# Fitting a helical minibinder to an acylphosphatase

How does a small helical protein get a grip on a surface that mixes positive charges, polar groups, exposed backbone and a few greasy side chains? Water already suits much of that surface, so a binder has to make up for the water it displaces. That is the problem posed by our site on the acylphosphatase from Acaryochloris marina.

Here is the target: MMPNIICLKAVISGKVQGVGYRYSTRAKAQSLGLVGWVRNLPDGRVEAMAEGERTQVDKLIEWFKQGPPAAEVSKVDVDEESLGEFRAFEILR

And here is the starting minibinder, 93 residues long: MRRRLRRAVERFMAKVEDATPEEIIDYAMEFLSDAFQRLTAAAKRDPRKFDLLWEAQEEIDDIIQEYLEYGLDPYDVLDRIARRLRRLLRELA

The two are predicted to dock like this:
């Protein structure tokens, strides 16, 4: 039985910048054994790429709907992506 | 734009004047994610002002991330944020 490794891109809308979203996303992704990245977009949204075992990626996507305590998430848009060459989960600028 | 930023900064600095260390970081996140982000968004049709505000927003968000990740002294964090905001006010002059 082969592991089901996937890569998803999420774009998170709401009060999501300046609230520790990037730090909390990395911490959550690391705890789930995921690789990828997270960054702030100039339009006020947060963008993340998460790669790993499907059930763990799904847990991260579900967590995005709440985010850290100071966040107010209004929408999470998710698209499937091709696998990348990620080695860790990084915060990008 | 500069007058609006100055008022927002004055309100933020007044809030932190008697704040506990934990409250300092909470107020900084509130300021960045609410008042400051709205000023950045309001500048979107003025590329020079938008770039100045966006760069300051990202730098301050980075300072908050360092606190969340490494447990820095909240008073040092506040000092760094205040210095960055004063520089932004000069840049917008």
């Amino acid at each position: 039985m082969m592991p089901n490794i996937i890569c998803l891109k999420a774009v998170i809308s709401g009060k999501v910048q300046g609230v520790g979203y990037r730090y909390s996303t990395r911490a959550k992704a690391q705890s789930l054994g995921l690789v990828g990245w997270v960054r702030n977009l100039p339009d006020g949204r947060v963008e993340a790429m998460a790669e790993g075992e499907r059930t763990q990626v799904d847990k991260l996507i579900e967590w995005f709907k709440q985010g850290p305590p100071a966040a107010e998430v209004s929408k999470v848009d998710v698209d499937e992506e091709s696998l990348g060459e990620f080695r860790a989960f990084e915060i990008l600028r | 734009m500069r007058r609006r930023l100055r008022r927002a900064v004055e309100r933020f600095m007044a809030k932190v004047e008697d704040a506990t260390p934990e409250e300092i970081i909470d107020y900084a996140m509130e300021f960045l994610s609410d008042a400051f982000q709205r000023l950045t968004a309001a500048a979107k049709r003025d590329p020079r002002k938008f770039d100045l505000l966006w760069e300051a927003q990202e730098e301050i968000d980075d300072i908050i991330q360092e606190y969340l990740e490494y447990g820095l002294d909240p008073y040092d964090v506040l000092d760094r944020i205040a210095r960055r905001l004063r520089r932004l006010l000069r840049e917008l002059a």

Every structure and every effect on binding here is computed, a prediction model's judgment of the interface rather than a measurement. In each trial, a script makes one or more substitutions in the best design so far.

## Helix 3 and the target loop around P42

Trial 1 combines W54->L, E59->T and L68->I on binder helix 3. W54 rests against target Q17, N40, L41 and P42, E59 grazes target R93, and L68 lies on target Y23. Our model suggests that the combination severely hinders recognition of the target. It can no longer place the binder reliably. Losing the broad tryptophan ring is a plausible cause, but any of the substitutions could contribute.

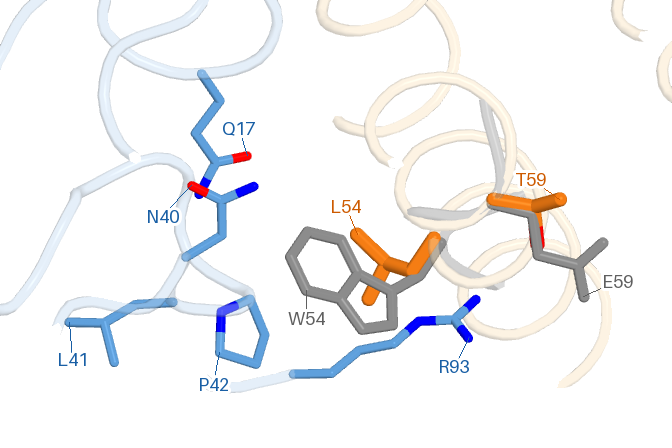
W54->L and E59->T, laid onto the earlier pose near target Q17, N40, L41, P42 and R93, with old side chains gray, new ones orange and target residues blue. Throughout, dashed lines are the polar contacts of just the one model drawn; the description keeps to bonds found in a majority of the models.

Trial 2 scores W54->F alone, at that same patch around target P42. The predicted verdict: a large loss. Again no dependable pose emerges. Phenylalanine is still aromatic, so the size or shape of tryptophan's ring system probably matters.

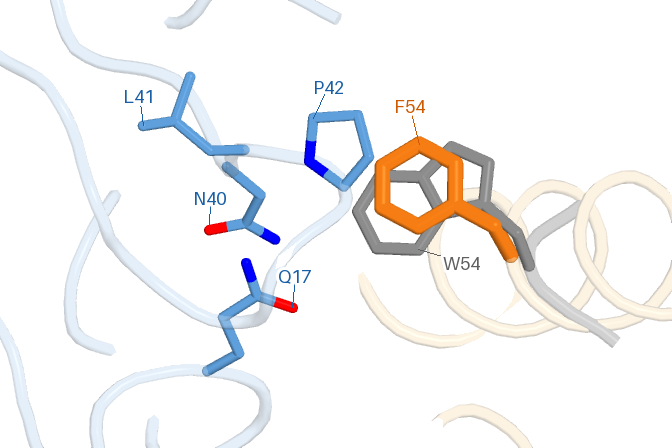
W54->F beside target Q17, N40, L41 and P42.

Trial 3 makes E66->K, reversing a charge on helix 3 at a position with no lasting target contact. Modeling suggests that the binder loses much of its affinity. Its placement becomes uncertain, and the direct contacts do not explain why.

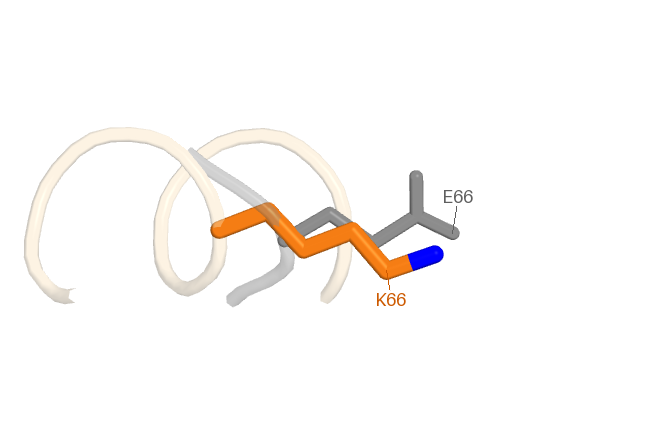
E66->K, with no target residue close enough to draw.

## Helix 2 and the polar face of helix 3

Trial 4 takes us to helix 2, with M29->F and D34->E. M29 sits against target V19, while D34 only brushes target K15. In this model, the pair appears to leave the binder far worse at binding, with no trustworthy pose. A rigid ring may fit poorly where flexible methionine lay, though we cannot separate that from the longer acid.

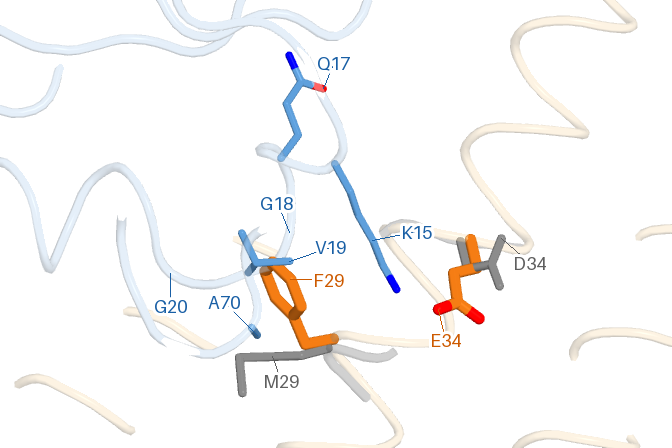
M29->F and D34->E, laid onto the earlier pose near target K15, V19 and A70.

Trial 5 neutralizes acids on helix 3 through E58->A, D61->S and E69->Q. E58 and D61 hydrogen-bond to target N40, and D61 also forms a salt bridge with target R22. E69 lies on target Y23 and pairs with target R26. Our model suggests that these substitutions greatly hinder recognition. The binder finds no convincing position, probably because it has given up partners for the target's arginines and asparagine all at once.

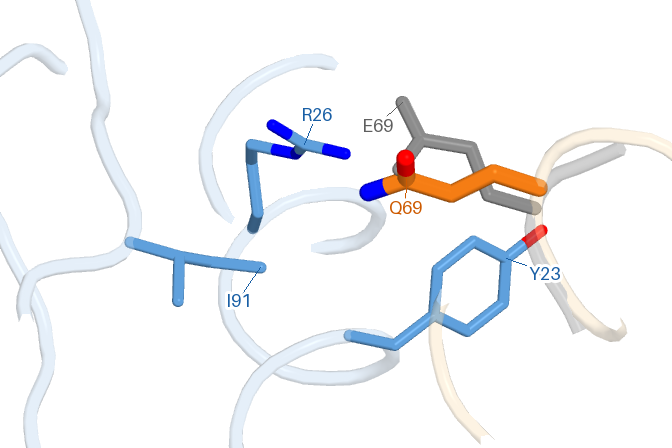
E69->Q, laid onto the earlier pose near target Y23, R26 and I91.

Trial 6 scores L32->F, on helix 2, where the leucine nestles against target G18. The computed verdict: a large loss. There is no reliable complex to inspect. Since contact with glycine means contact with backbone, there may simply be too little room for the ring.

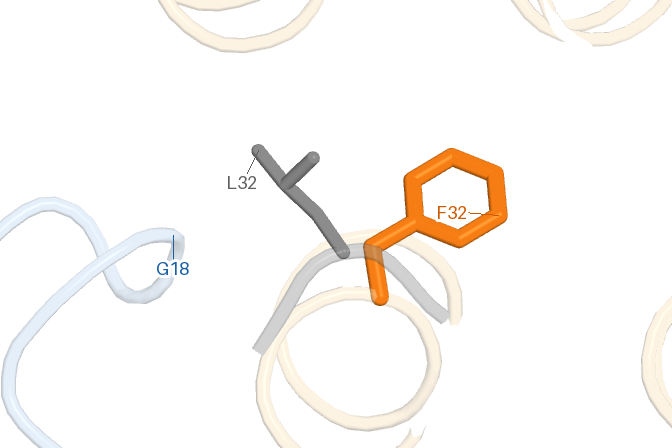
L32->F beside target G18.

## The surface around target R22 and Y23

Trial 7 pairs S33->Q with Q65->Y. On helix 2, S33 touches target K15. On helix 3, Q65 lies against target R22 and Y23 and hydrogen-bonds to the backbone of that tyrosine. Modeling suggests a steep drop in affinity, and the docking becomes uncertain. Both replacements are larger, so crowding at either site could be responsible, as could loss of the hydrogen bond.

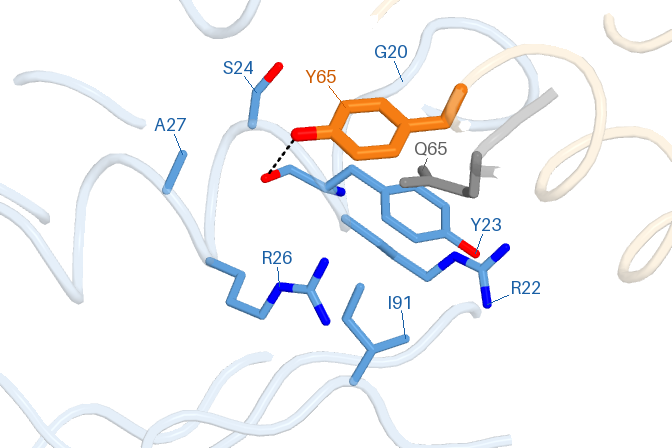
Q65->Y among target residues including R22, Y23 and R26.

Trial 8 makes Q65->D and L68->F, replacing that same glutamine and the leucine that leans on target Y23. In this model, the pair appears to leave the binder far better at binding. D65 forms a salt bridge with target R22, and both new residues touch target Y23. Binder D61 also settles against R22 and gains a hydrogen bond to the backbone of target G18. A short acid by an arginine and a ring by a tyrosine are both plausible reasons, and we cannot divide the credit. Both substitutions are carried forward.

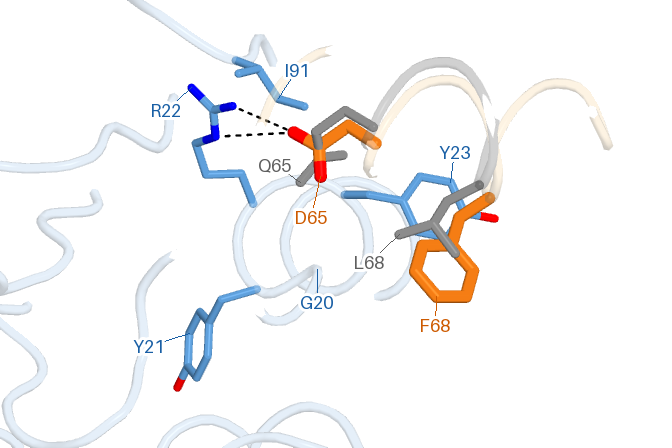
Q65->D and L68->F with target G20, Y21, R22, Y23 and I91.

## From target R93 across to Q17

Trial 9 brings E59->D, I64->L and Y70->F, all on helix 3. I64 just reaches target G18, and the others have no persistent contact in the best design so far. Our model suggests that the set enhances recognition. D59 now forms a salt bridge with target R93, and binder E55 recovers the one it had at the start. Binder E58 gains packing and a backbone hydrogen bond with that same arginine. L64 and F70 add no contacts, so the likely source is the network around R93, although no substitution is isolated. All three are kept.

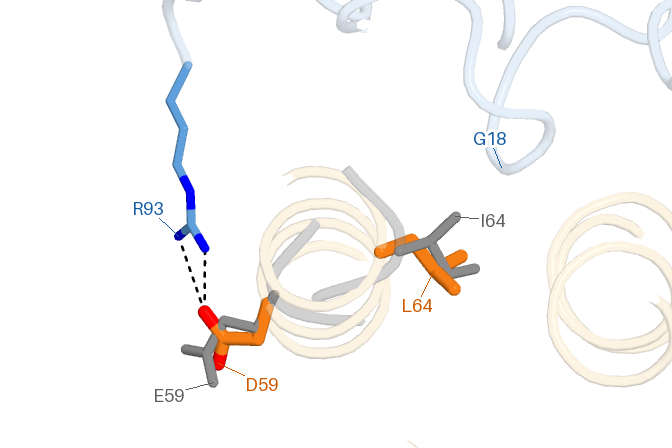
I64->L and E59->D with target G18 and R93.

Trial 10 scores W54->F in this updated design, where the tryptophan still spans target Q17, N40, L41 and P42. The predicted verdict: a large loss. This time we have a pose to read. Phenylalanine holds on to L41 and P42 but loses Q17 and N40, and binder E58 stops packing against target R93. The smaller ring apparently cannot cover the whole patch.

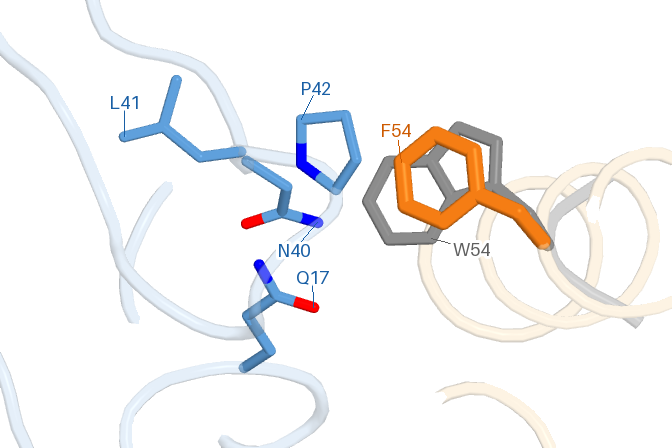
W54->F with target Q17, N40, L41 and P42.

Trial 11 combines W54->S, E55->D and D65->H. Along with the tryptophan's patch, this involves the salt bridges from E55 to target R93 and from D65 to target R22. Modeling suggests that affinity falls sharply, and no clear binding mode remains. Serine's small size could be enough, given the phenylalanine results, but shortening one acid and removing another may add to the damage.

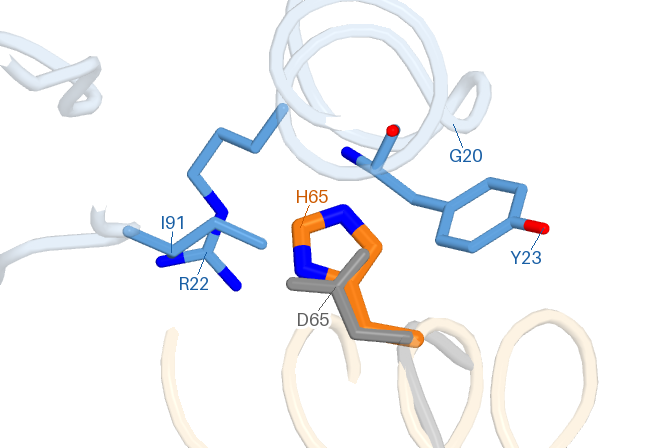
D65->H, laid onto the earlier pose near target G20, R22, Y23 and I91.

Trial 12 makes F36->V, at a helix 2 position that does not consistently touch the target. In this model, the substitution appears to leave the binder much worse at binding. Valine makes no steady contact either, yet the interface shifts. Binder L32, S33 and W54 lose target G18, K15 and Q17, respectively, while binder L64 and F68 pick up target G18 and V19. We can infer that the phenylalanine supports the binding face from within the binder.

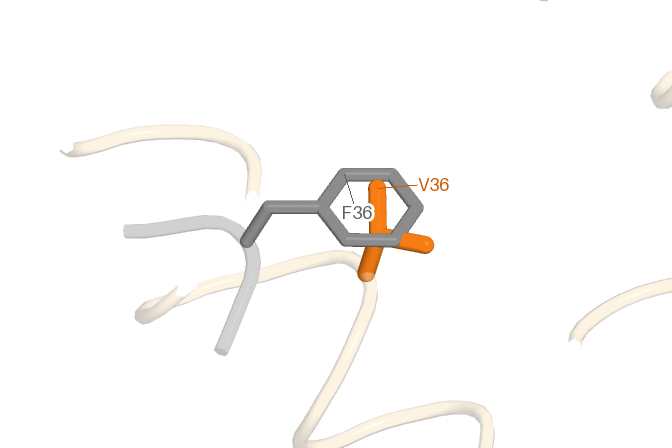
F36->V, with no target residue near enough to show.

## The acids facing the target's arginines

Trial 13 makes Q37->E, E58->K and D59->T. Q37, on helix 2, skims target Q17 and G44. E58 pairs with target R22, hydrogen-bonds to target N40 and engages target R93, which is also the salt-bridge partner of D59. Our model suggests that the set strongly hinders recognition. No credible pose survives, plausibly because a positive charge now faces the arginines and a neighboring acid is gone.

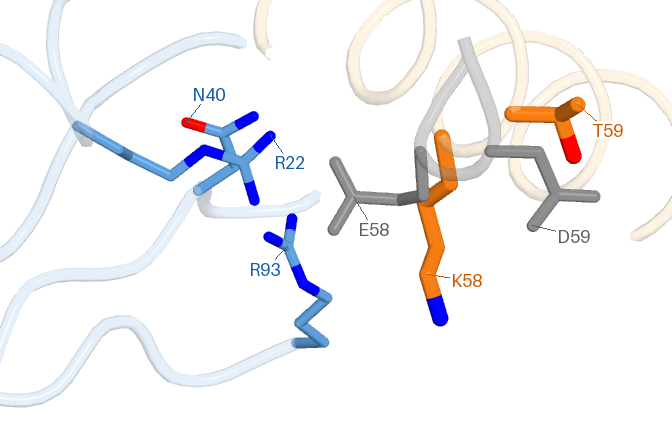
E58->K and D59->T with target R22, N40 and R93.

Trial 14 scores Q37->E, E58->R and E69->A. Q37 and E58 start with the contacts we just saw, and E69 meets target Y23 and R26. The computed verdict: a large loss. The model cannot settle on a complex. Repulsion at position 58 and removal of the salt bridge at 69 are both reasonable suspects, while the effect of Q37->E remains unknown.

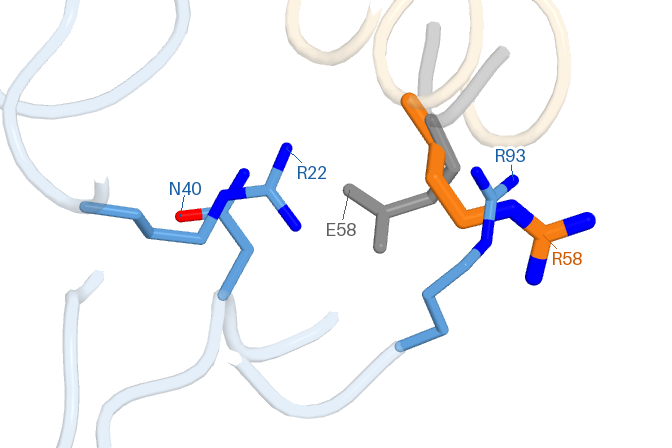
E58->R with target R22, N40 and R93.

Trial 15 pairs E58->R with E69->Y, again replacing the acid that meets target R22, N40 and R93 and the one that meets target Y23 and R26. Modeling suggests that the binder loses a great deal of affinity. Binder R58 lies against target R93, positive beside positive, without the old links to R22 and N40. Binder Y69 keeps target Y23 but has no salt bridge. Elsewhere, binder S33, W54 and E55 lose target K15, Q17 and R93, respectively. Charge mismatch seems to disturb the wider interface, though both substitutions may play a part.

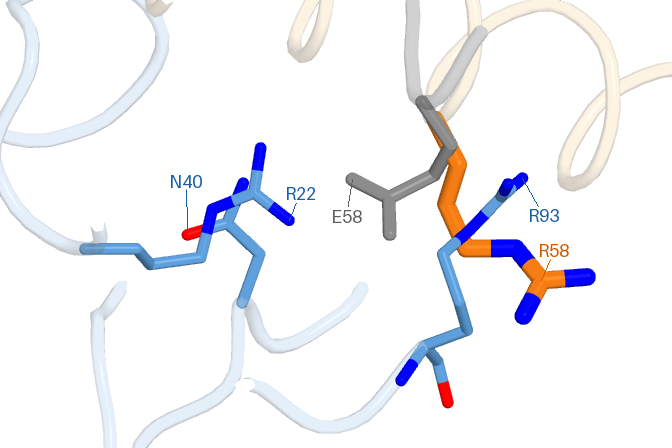
E58->R beside target R22, N40 and R93.

## In and around the contact face

Trial 16 returns to E66->K, with the glutamate still lacking a regular partner on the target. In this model, the substitution appears to leave the binder about as good at binding as before, and it is not kept. Lysine finds no partner either. Recall that this same substitution brings a large predicted loss in trial 3. Perhaps the revised interface tolerates a charge reversal that the starting one cannot.

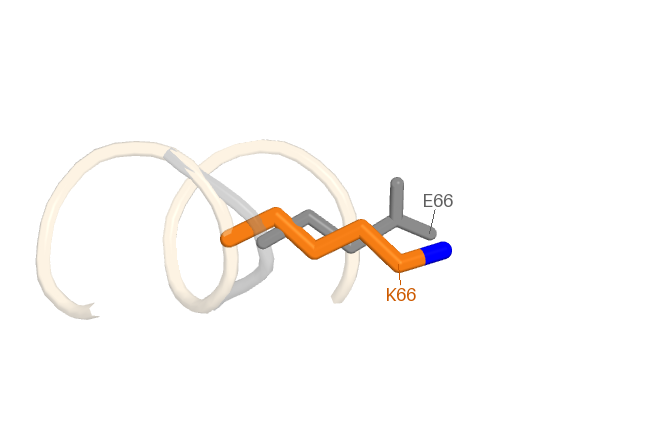
E66->K, with no target residue within drawing range.

Trial 17 makes T40->V on helix 2, swapping a hydroxyl for a methyl group in a residue without sustained target contact. Our model suggests that this enhances recognition, and the substitution is carried forward. The contacts are unchanged and offer no explanation. Valine might pack better within the binder, but that is conjecture.

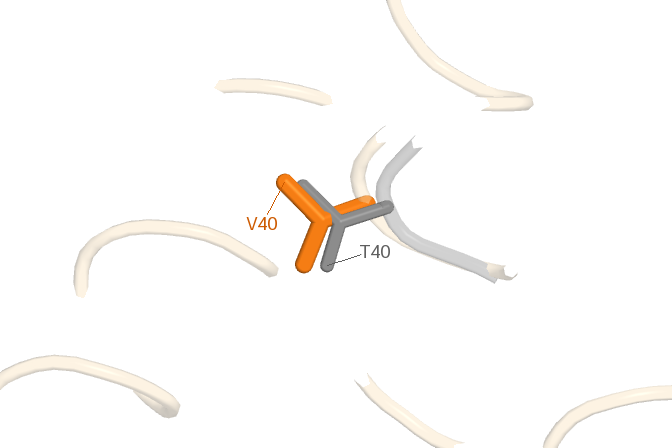
T40->V, with no target residue close enough to draw.

Trial 18 scores F36->V with E58->L. F36 has no steady hold on the target, whereas E58 engages target R22, N40 and R93. The predicted verdict: a large loss. Leucine still touches R93 but gives up the salt bridge and hydrogen bonds. The contact shifts of trial 12 reappear, and binder D61 gains a hydrogen bond to the backbone of target G18. F36->V is damaging by itself, so we cannot tell how much the leucine adds.

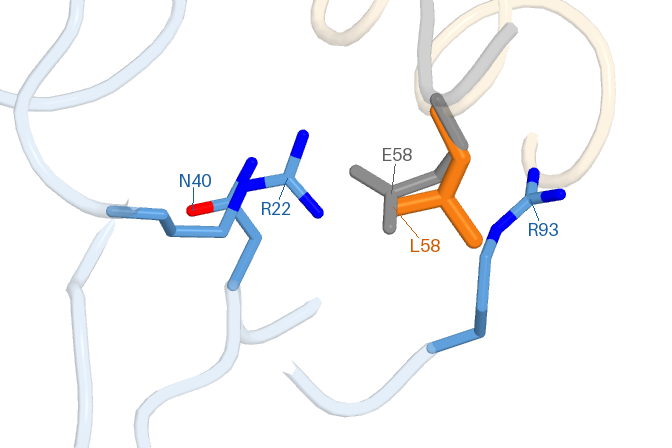
E58->L with target R22, N40 and R93.

## The whole interface

The best design overall comes from trial 17. It carries T40->V, E59->D, I64->L, Q65->D, L68->F and Y70->F, and it is predicted to bind far better than the start, with a confidently modeled interface.

Here is its sequence: MRRRLRRAVERFMAKVEDATPEEIIDYAMEFLSDAFQRLVAAAKRDPRKFDLLWEAQEDIDDILDEYFEFGLDPYDVLDRIARRLRRLLRELA

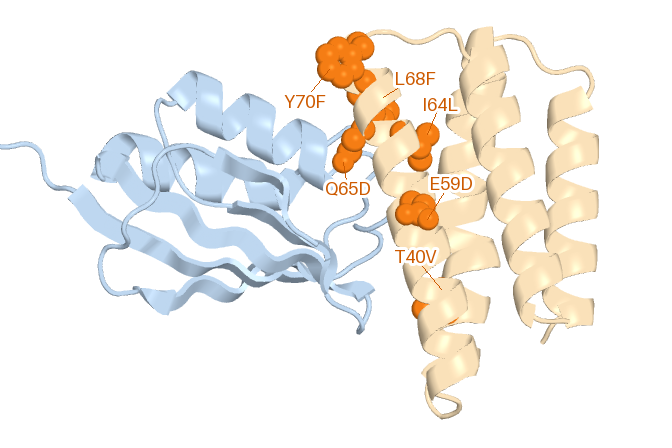
The final complex, with the target pale blue, the binder pale orange and the side chains that differ from the start as orange spheres.

So what does this target want? The predictions favor an acidic stripe along binder helix 3. E58, D61, D62 and D65 pair with target R22, while E55, D59 and D62 pair with target R93, and E69 with target R26. Binder E58 and D61 also hydrogen-bond to target N40, and binder Q57 to target Q17. The evidence for these acids comes from modeled contacts and grouped substitutions, so their individual worth is uncertain.

At the ends of that stripe, the predictions favor aromatic rings. The clearest case is tryptophan at binder position 54, where even phenylalanine falls well short. Nearby, binder F50, never varied, rests on target P42. At the other end, binder F68, which arrives together with D65, covers target G20 and Y23.

On helix 2, the favored design keeps M29 against target V19 and A70, L32 against target G18 and little S33 against target K15. It also has a bulky F36 and a valine at 40, both of which matter in the model without steadily touching the target.

Finally, the predictions argue against shrinking binder W54 or F36 and against phenylalanine at 32. More tentatively, they disfavor rings at 29 or 65, a positive charge at 58, and stripping away the acids that face the target's arginines.